Engineer: The target is a cupin from Bacillaceae, possibly one domain of it: MEIKSLSEYQEFSETSFKKQIIFQKQESVVFKLNFMPGQALPLHKHPGTQVYLLVLEGVGEVQLEEEKKKVTTGDVIHVDGDELFAFANTGDTKTSLYVFLNKIPDERYAKNI

The starting binder is a nanobody, numbered sequentially rather than by an antibody scheme: QVQLQESGGGLVQPGGSLRLSCAASGFTFSDYFFRWYRQAPGEEREFVAFINYDDSTKNYADSVKGRFTISRDNGKNTLYLQMNSLKPEDTAVYFCVASSFKRPESWGQGTQVTVSS

The two are predicted to dock like this:
């Protein structure tokens, strides 16, 4: 069992956004992205994965292919890893994202009871 | 390739005004959002101002609020920083920064602003 506090993942840079790995496993990665105002992660893909993001603090804009949407603290976002995705902190405060990259090994475990 | 050229710096008296320009080329200007940063000798780079791609959001460092105004002219592909009521503490090299959803950010080479009697 590994327990980590997100308070330990607060690295911000004036010049570029920061990525801090929280957990790295064979088929999944969990990391935190930290953005000062105006910083961006441009369009990219994670082929063969599913991407889940939680806005931990702040606001910003996401782009999925050609569509842009505003997001705020508490929003959860799913992106298929074969799609182009970008994020920018278009607000006036710090923004942090919690990100999970994963493949589901068996659909039986993804059912509600 | 993104190209940024700052201009409009110089020597000015305290209380004076300057307007910095950042001429941009090599990209679709309206797809970009911009920041101004400054760096005084021996200091780290400091955020000054931000403008979104459609001017819906502007943001300023507390030290310049009410004195500086960021703006953009998409017809001239130019970013501006109007600096009023200048203080000796505003002395620095000023940089424009272009960011987008599509490409990593690009920095200009900077223009010197000196506020001195």
């Amino acid at each position: 069992m590994e327990i980590k506090s997100l308070s330990e993942y607060q690295e911000f840079s004036e010049t570029s956004f920061k990525k801090q790995i929280i957990f790295q496993k064979q088929e999944s990665v969990v990391f935190k992205l930290n953005f000062m105002p105006g910083q961006a992660l441009p369009l990219h893909k994670h082929p063969g994965t599913q991407v889940y993001l939680l806005v931990l603090e702040g606001v910003g804009e996401v782009q999925l292919e050609e569509e842009k949407k505003k997001v705020t603290t508490g929003d959860v976002i799913h992106v298929d890893g074969d799609e182009l995705f970008a994020f920018a902190n278009t607000g006036d405060t710090k923004t942090s994202l919690y990100v999970f990259l994963n493949k589901i090994p068996d659909e039986r475990y993804a059912k509600n009871i | 390739q993104v190209q940024l050229q700052e201009s409009g710096g110089g020597l000015v008296q305290p209380g004076g005004s300057l307007r910095l320009s950042c001429a941009a080329s090599g990209f679709t200007f309206s797809d970009y959002f911009f920041r101004w940063y400054r760096q005084a000798p021996g200091e780290e780079r400091e955020f000054v101002a931000f403008i979104n791609y459609d001017d819906s959001t502007k943001n300023y460092a507390d030290s310049v609020k009410g004195r500086f105004t960021i703006s953009r002219d998409n017809g001239k592909n130019t970013l501006y920083l109007q600096m009023n009521s200048l203080k000796p503490e505003d002395t620095a090299v000023y940089f424009c920064v272009a960011s987008s959803f599509k490409r990593p950010e690009s920095w200009g080479q900077g223009t010197q602003v000196t506020v001195s009697s």

Where does it sit?

Analyst: On target strands carrying Gly38, Ala40, Glu61 and Ala86 to Ala88, and loops around Glu14, Leu43, Glu66 and Asp92. All structures and binding changes here are computed, not measured. Each mutant is compared with the parent sequence, the best design so far.

Engineer: In CDR2, Phe50 rests on target Gly38 and Thr90, and Asn59 on Asp92. Does F50I+N59S strengthen or weaken the predicted complex?

Analyst: Weakens it greatly. No reliable binding pose emerges. Losing the broad ring may matter, but the two substitutions cannot be separated.

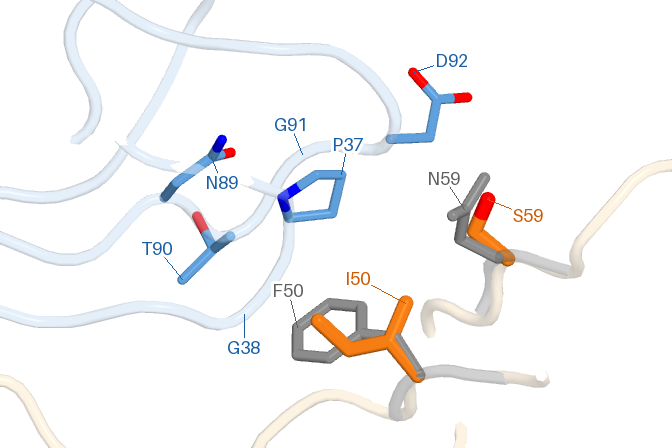
F50I+N59S overlaid on the parent pose near target Gly38, Thr90 and Asp92, with old side chains gray, new ones orange and target residues blue. Here and below, any dashes link polar atoms that lie close in one sampled model; the text counts only contacts that most of the models share.

Engineer: Thr57 in CDR2 grazes target Thr90, and Lys102 in CDR3 grazes Pro42 and Leu43. Is T57V+K102R a weaker or stronger partner?

Analyst: Stronger, the prediction says, and it becomes the parent sequence. Val57 packs against target Gly91 and Asp92, Arg102 forms a salt bridge with Glu66, and binder Asn59 gains contact with Pro37. Valine's nonpolar surface and arginine's reach could both help.

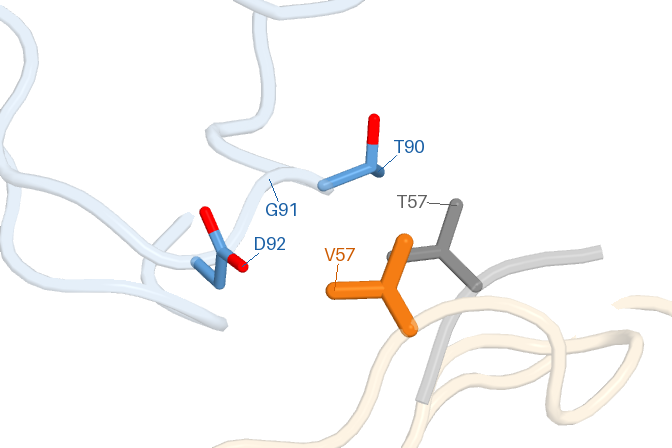
T57V beside target Thr90, Gly91 and Asp92.

Engineer: Phe33 in CDR1 covers target Gly38, Ala40, Ala88 and Thr90. Classify the effect of F33M on predicted binding.

Analyst: Sharply decreased, with no dependable pose. Such small target residues present a shallow surface, which probably suits a flat ring better than a flexible chain.

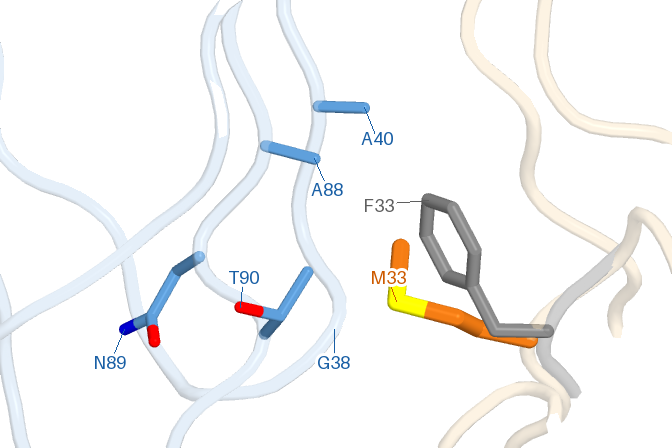
F33M near target Gly38, Ala40, Ala88 and Thr90.

Engineer: Lys58 in CDR2 only brushes target Asp92. Does F33M+K58T improve on the parent sequence?

Analyst: No, predicted binding declines. Met33 keeps target Gly38 and Thr90 but misses both alanines, while Thr58 still brushes Asp92. Binder Ser99 gains a hydrogen bond to the Gly38 backbone, but Phe50 loses Thr90 and Asn59 loses its bond to the Asp92 backbone. Why this fares less badly than F33M alone is unclear.

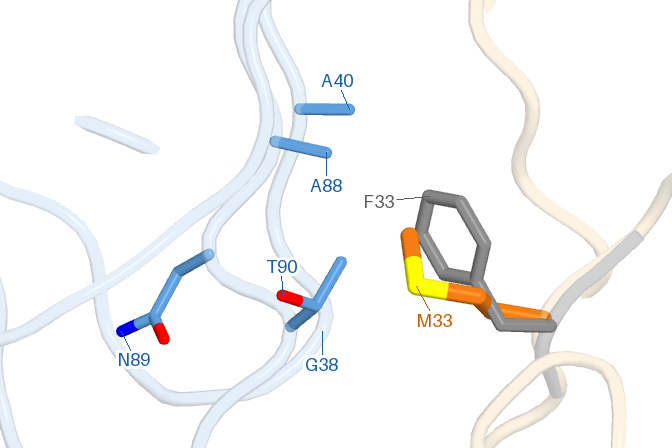
F33M with target Gly38, Ala40, Ala88 and Thr90.

Engineer: Val57 lies against target Gly91 and Asp92, and Ser99 in CDR3 skims Gly38. Does V57I+S99T strengthen or weaken the modelled complex?

Analyst: Weakens it. Ile57 retains only target Gly91, and Thr99 skims Gly38 and Ala40. Either added methyl group might fit poorly.

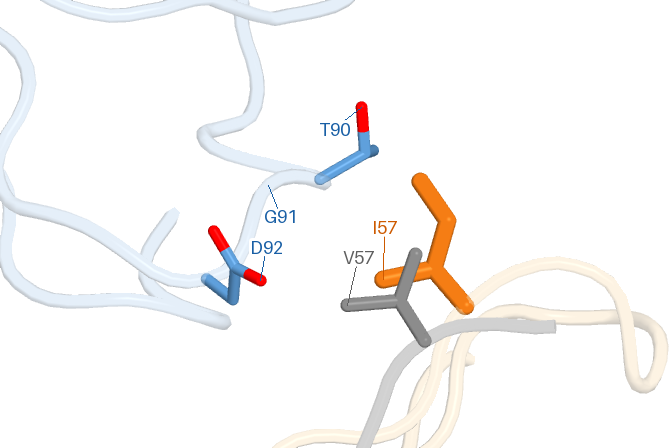
V57I beside target Thr90, Gly91 and Asp92.

Engineer: Phe50 now contacts target Pro37, Gly38 and Thr90, and Arg102 pairs with Glu66. Is F50V+R102M a weaker or stronger partner?

Analyst: Much weaker, by prediction, with no convincing pose. It gives up both a ring and the charge for the salt bridge, and either loss could be responsible.

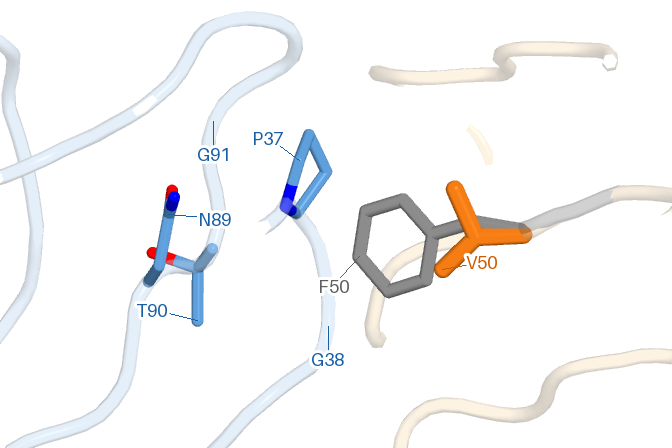
F50V overlaid on the parent pose near target Pro37, Gly38 and Thr90.

Engineer: Phe101 in CDR3 makes a backbone-to-backbone hydrogen bond with target Leu43 and packs against Glu61, Gln63, Lys68 and Ala86 to Ala88. Val57 meets Gly91 and Asp92. How would you classify V57Y+F101N?

Analyst: Predicted binding is greatly decreased, and the pose is uncertain. Small, polar asparagine may leave that large patch unfilled, or tyrosine may crowd the target loop.

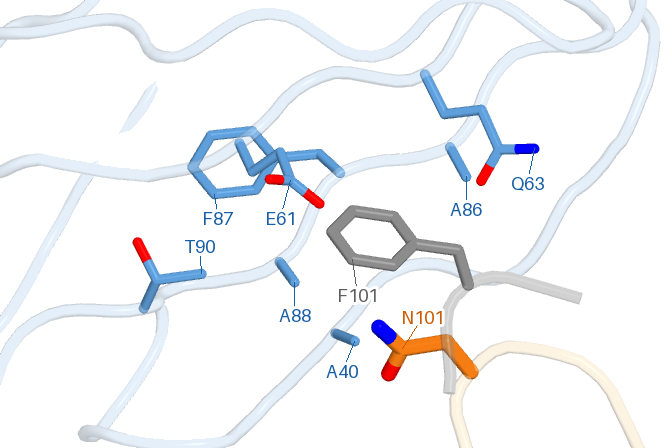
F101N near target Glu61, Gln63 and Ala86 to Ala88.

Engineer: Back to Phe33, over target Gly38, Ala40, Ala88 and Thr90. Does F33L improve binding?

Analyst: No, predicted binding falls steeply, without a reliable pose. Leucine is hydrophobic too, so the ring's size and flatness seem to matter.

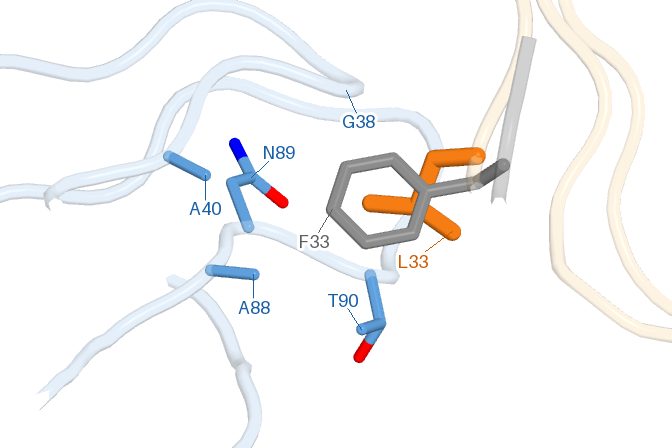
F33L near target Gly38, Ala40, Ala88 and Thr90.

Engineer: Phe101 bonds to target Leu43 and fills the patch by Glu61 and Ala88. Does F101L strengthen or weaken the predicted complex?

Analyst: Strengthens it greatly, making this the parent sequence. Leu101 keeps the backbone bond and all the same packing partners. Binder Arg35 gains a hydrogen bond to the target Gly38 backbone, and Tyr53 reaches Thr90. A more compact hydrophobic side chain may let the surrounding binder settle closer.

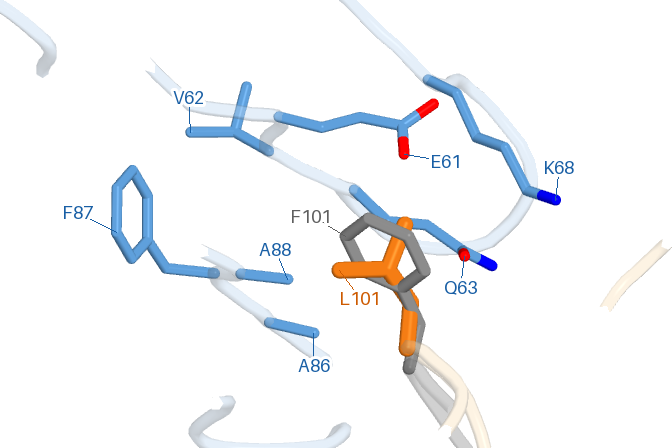
F101L among target Glu61, Gln63, Lys68 and Ala86 to Ala88.

Engineer: Arg103 in CDR3 just touches target Pro42, and Phe33 still covers the Gly38 patch. Is F33M+R103Y a weaker or stronger partner?

Analyst: Far weaker in the model. Met33 holds only target Ala40, and Tyr103 makes no lasting contact. Binder Phe50 and Tyr53 lose Thr90, and Asn59 loses Pro37. This fits the earlier trouble with methionine, though R103Y may contribute.

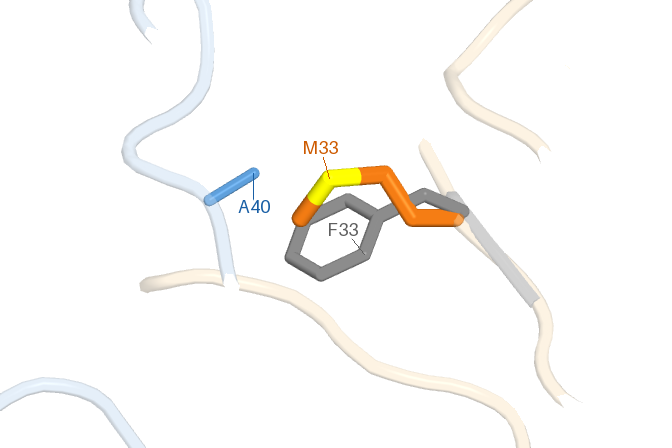
F33M near target Ala40, with the parent binder overlaid on the new pose.

Engineer: Ser100 in CDR3 lightly touches target Ala40 and Pro42, and Phe33 also meets Ala40. Classify the effect of F33Y+S100Y.

Analyst: A large predicted decrease, with no trustworthy pose. The new hydroxyl at 33 or the bulk at 100 could obstruct a close fit.

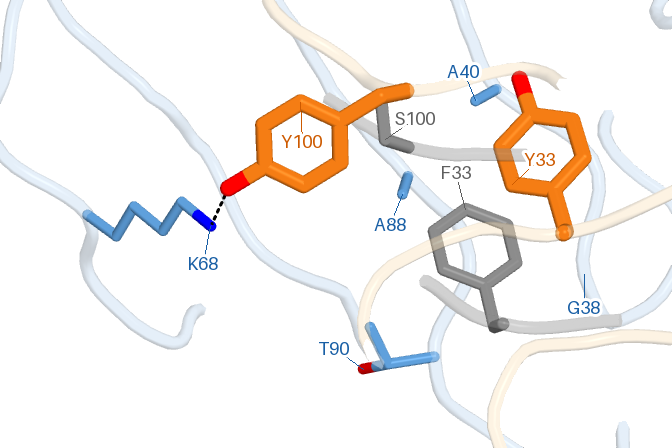
F33Y+S100Y near target Gly38, Ala40, Lys68, Ala88 and Thr90.

Engineer: Ser99 skims target Gly38. Does S99T alone improve on the parent sequence?

Analyst: No, modelled binding declines. Thr99 skims target Gly38 and Ala40, while binder Asn59 gains packing on Asp92 and Tyr53 loses Thr90. The extra methyl may nudge the binder out of position.

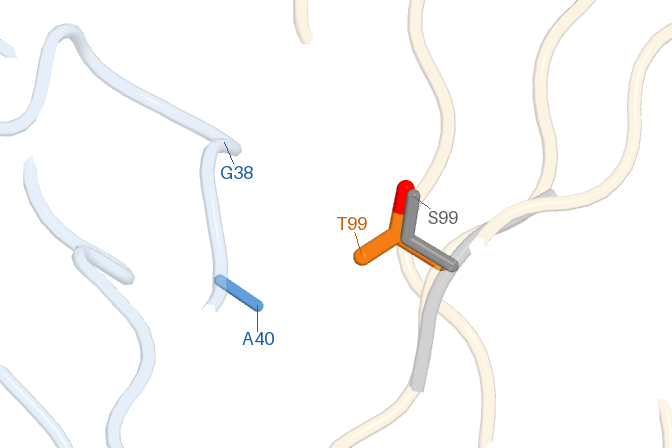
S99T beside target Gly38 and Ala40.

Engineer: Tyr53 in CDR2 hydrogen-bonds to target Glu61 and packs against it and Thr90. Does Y53K strengthen or weaken the predicted complex?

Analyst: Weakens it severely, leaving no credible pose. Lysine could in principle pair with glutamate, but its charge apparently cannot replace a ring with a well-placed hydroxyl.

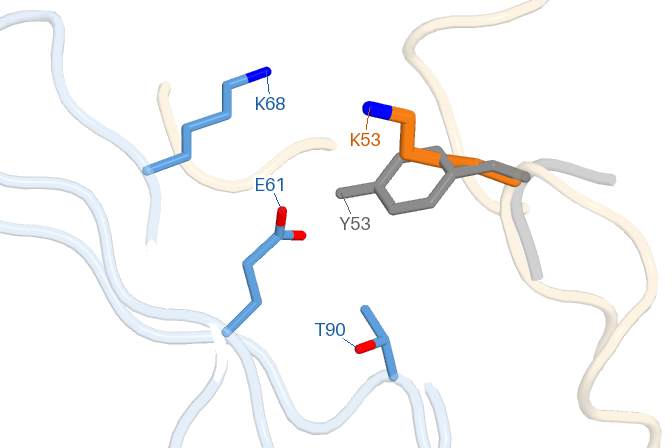
Y53K overlaid on the parent pose near target Glu61, Lys68 and Thr90.

Engineer: Ser99 and Arg103 have only glancing contacts, with target Gly38 and Pro42 respectively. Is S99T+R103Y a weaker or stronger partner?

Analyst: Much weaker, as computed, with no settled pose. S99T alone costs less, so R103Y seems to add harm that arginine's faint contact does not explain.

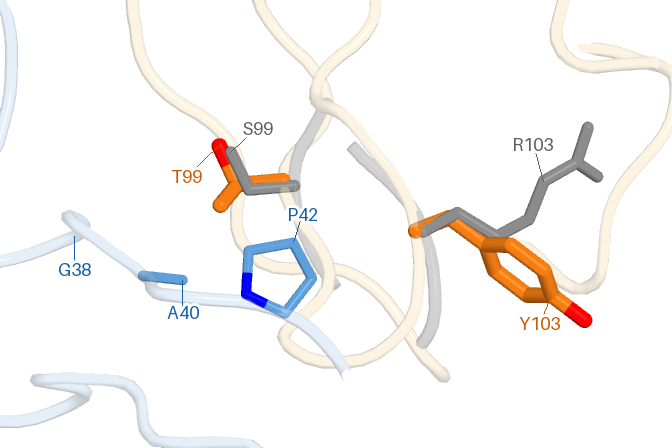
S99T+R103Y overlaid on the parent pose near target Gly38, Ala40 and Pro42.

Engineer: Lys58 brushes target Asp92, and Ser99 brushes Gly38. Where does K58T+S99T fall: increased, decreased or unchanged?

Analyst: Predicted binding is heavily decreased. Both threonines make only light contacts, Thr99 adding target Ala40, and binder Phe33 loses Thr90. These small shifts hardly explain a drop beyond that of S99T alone.

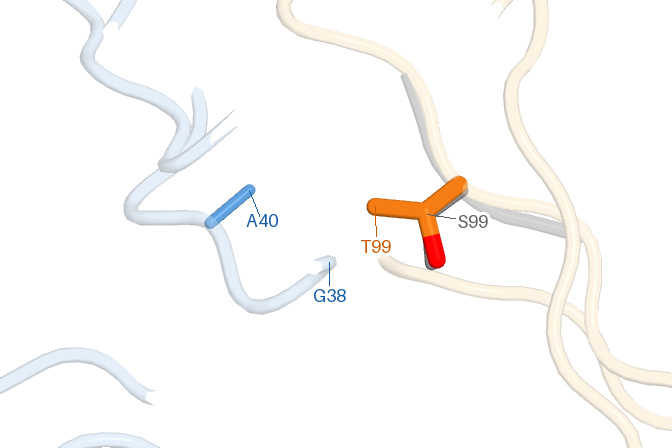
S99T with target Gly38 and Ala40.

Engineer: Ser56 in CDR2 has no persistent target contact. Does S56D improve binding?

Analyst: No, predicted binding is about level, and the parent sequence stays. Asp56 also stays clear of the target, which probably explains why its charge is tolerated.

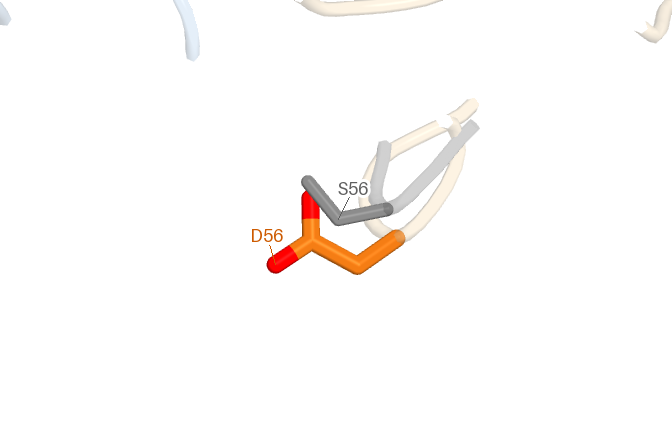
S56D, with no target residue close enough to draw.

Engineer: Tyr53 bonds to target Glu61 and leans on Thr90. Does Y53S strengthen or weaken the predicted complex?

Analyst: Weakens it greatly. Ser53 has no stable target contact, though binder Asn59 gains packing on Asp92. Serine keeps a hydroxyl but is presumably too short to deliver it to Glu61.

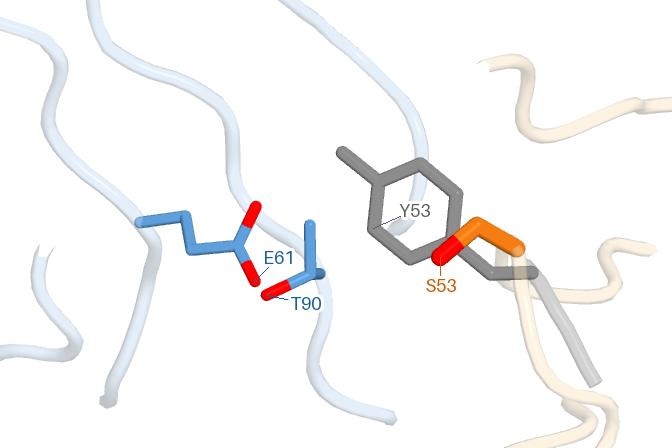
Y53S near target Glu61 and Thr90.

Engineer: Which design is best overall?

Analyst: T57V+F101L+K102R, predicted to bind far better than the start, with moderate confidence in its interface: QVQLQESGGGLVQPGGSLRLSCAASGFTFSDYFFRWYRQAPGEEREFVAFINYDDSVKNYADSVKGRFTISRDNGKNTLYLQMNSLKPEDTAVYFCVASSLRRPESWGQGTQVTVSS

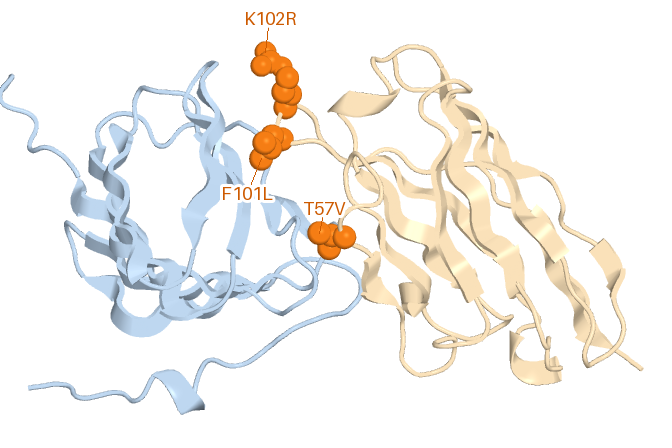
The final complex, with the target pale blue, the binder pale orange and the substituted side chains as orange spheres.

Engineer: What does this target want from a binder?

Analyst: The predictions favor Phe33 over the target's small Gly38, Ala40 and Ala88, and Tyr53 reaching Glu61. At binder position 101 they favor leucine, compact and hydrophobic, with its backbone bonded to target Leu43. Val57 against Gly91 and Asp92 and Arg102 paired with Glu66 are favored together. Phe50 looks worth keeping, though it only changes alongside other substitutions.

Binder Arg35, Tyr37, Phe47 and Asn59 add modelled hydrogen bonds to target Gly38, Glu14 and Asp92, but none is tested alone. Position 56 tolerates aspartate. The predictions argue against replacing the rings at 33 and 53 with nonaromatic side chains, against threonine at 99 and, less directly, against tyrosine at 103.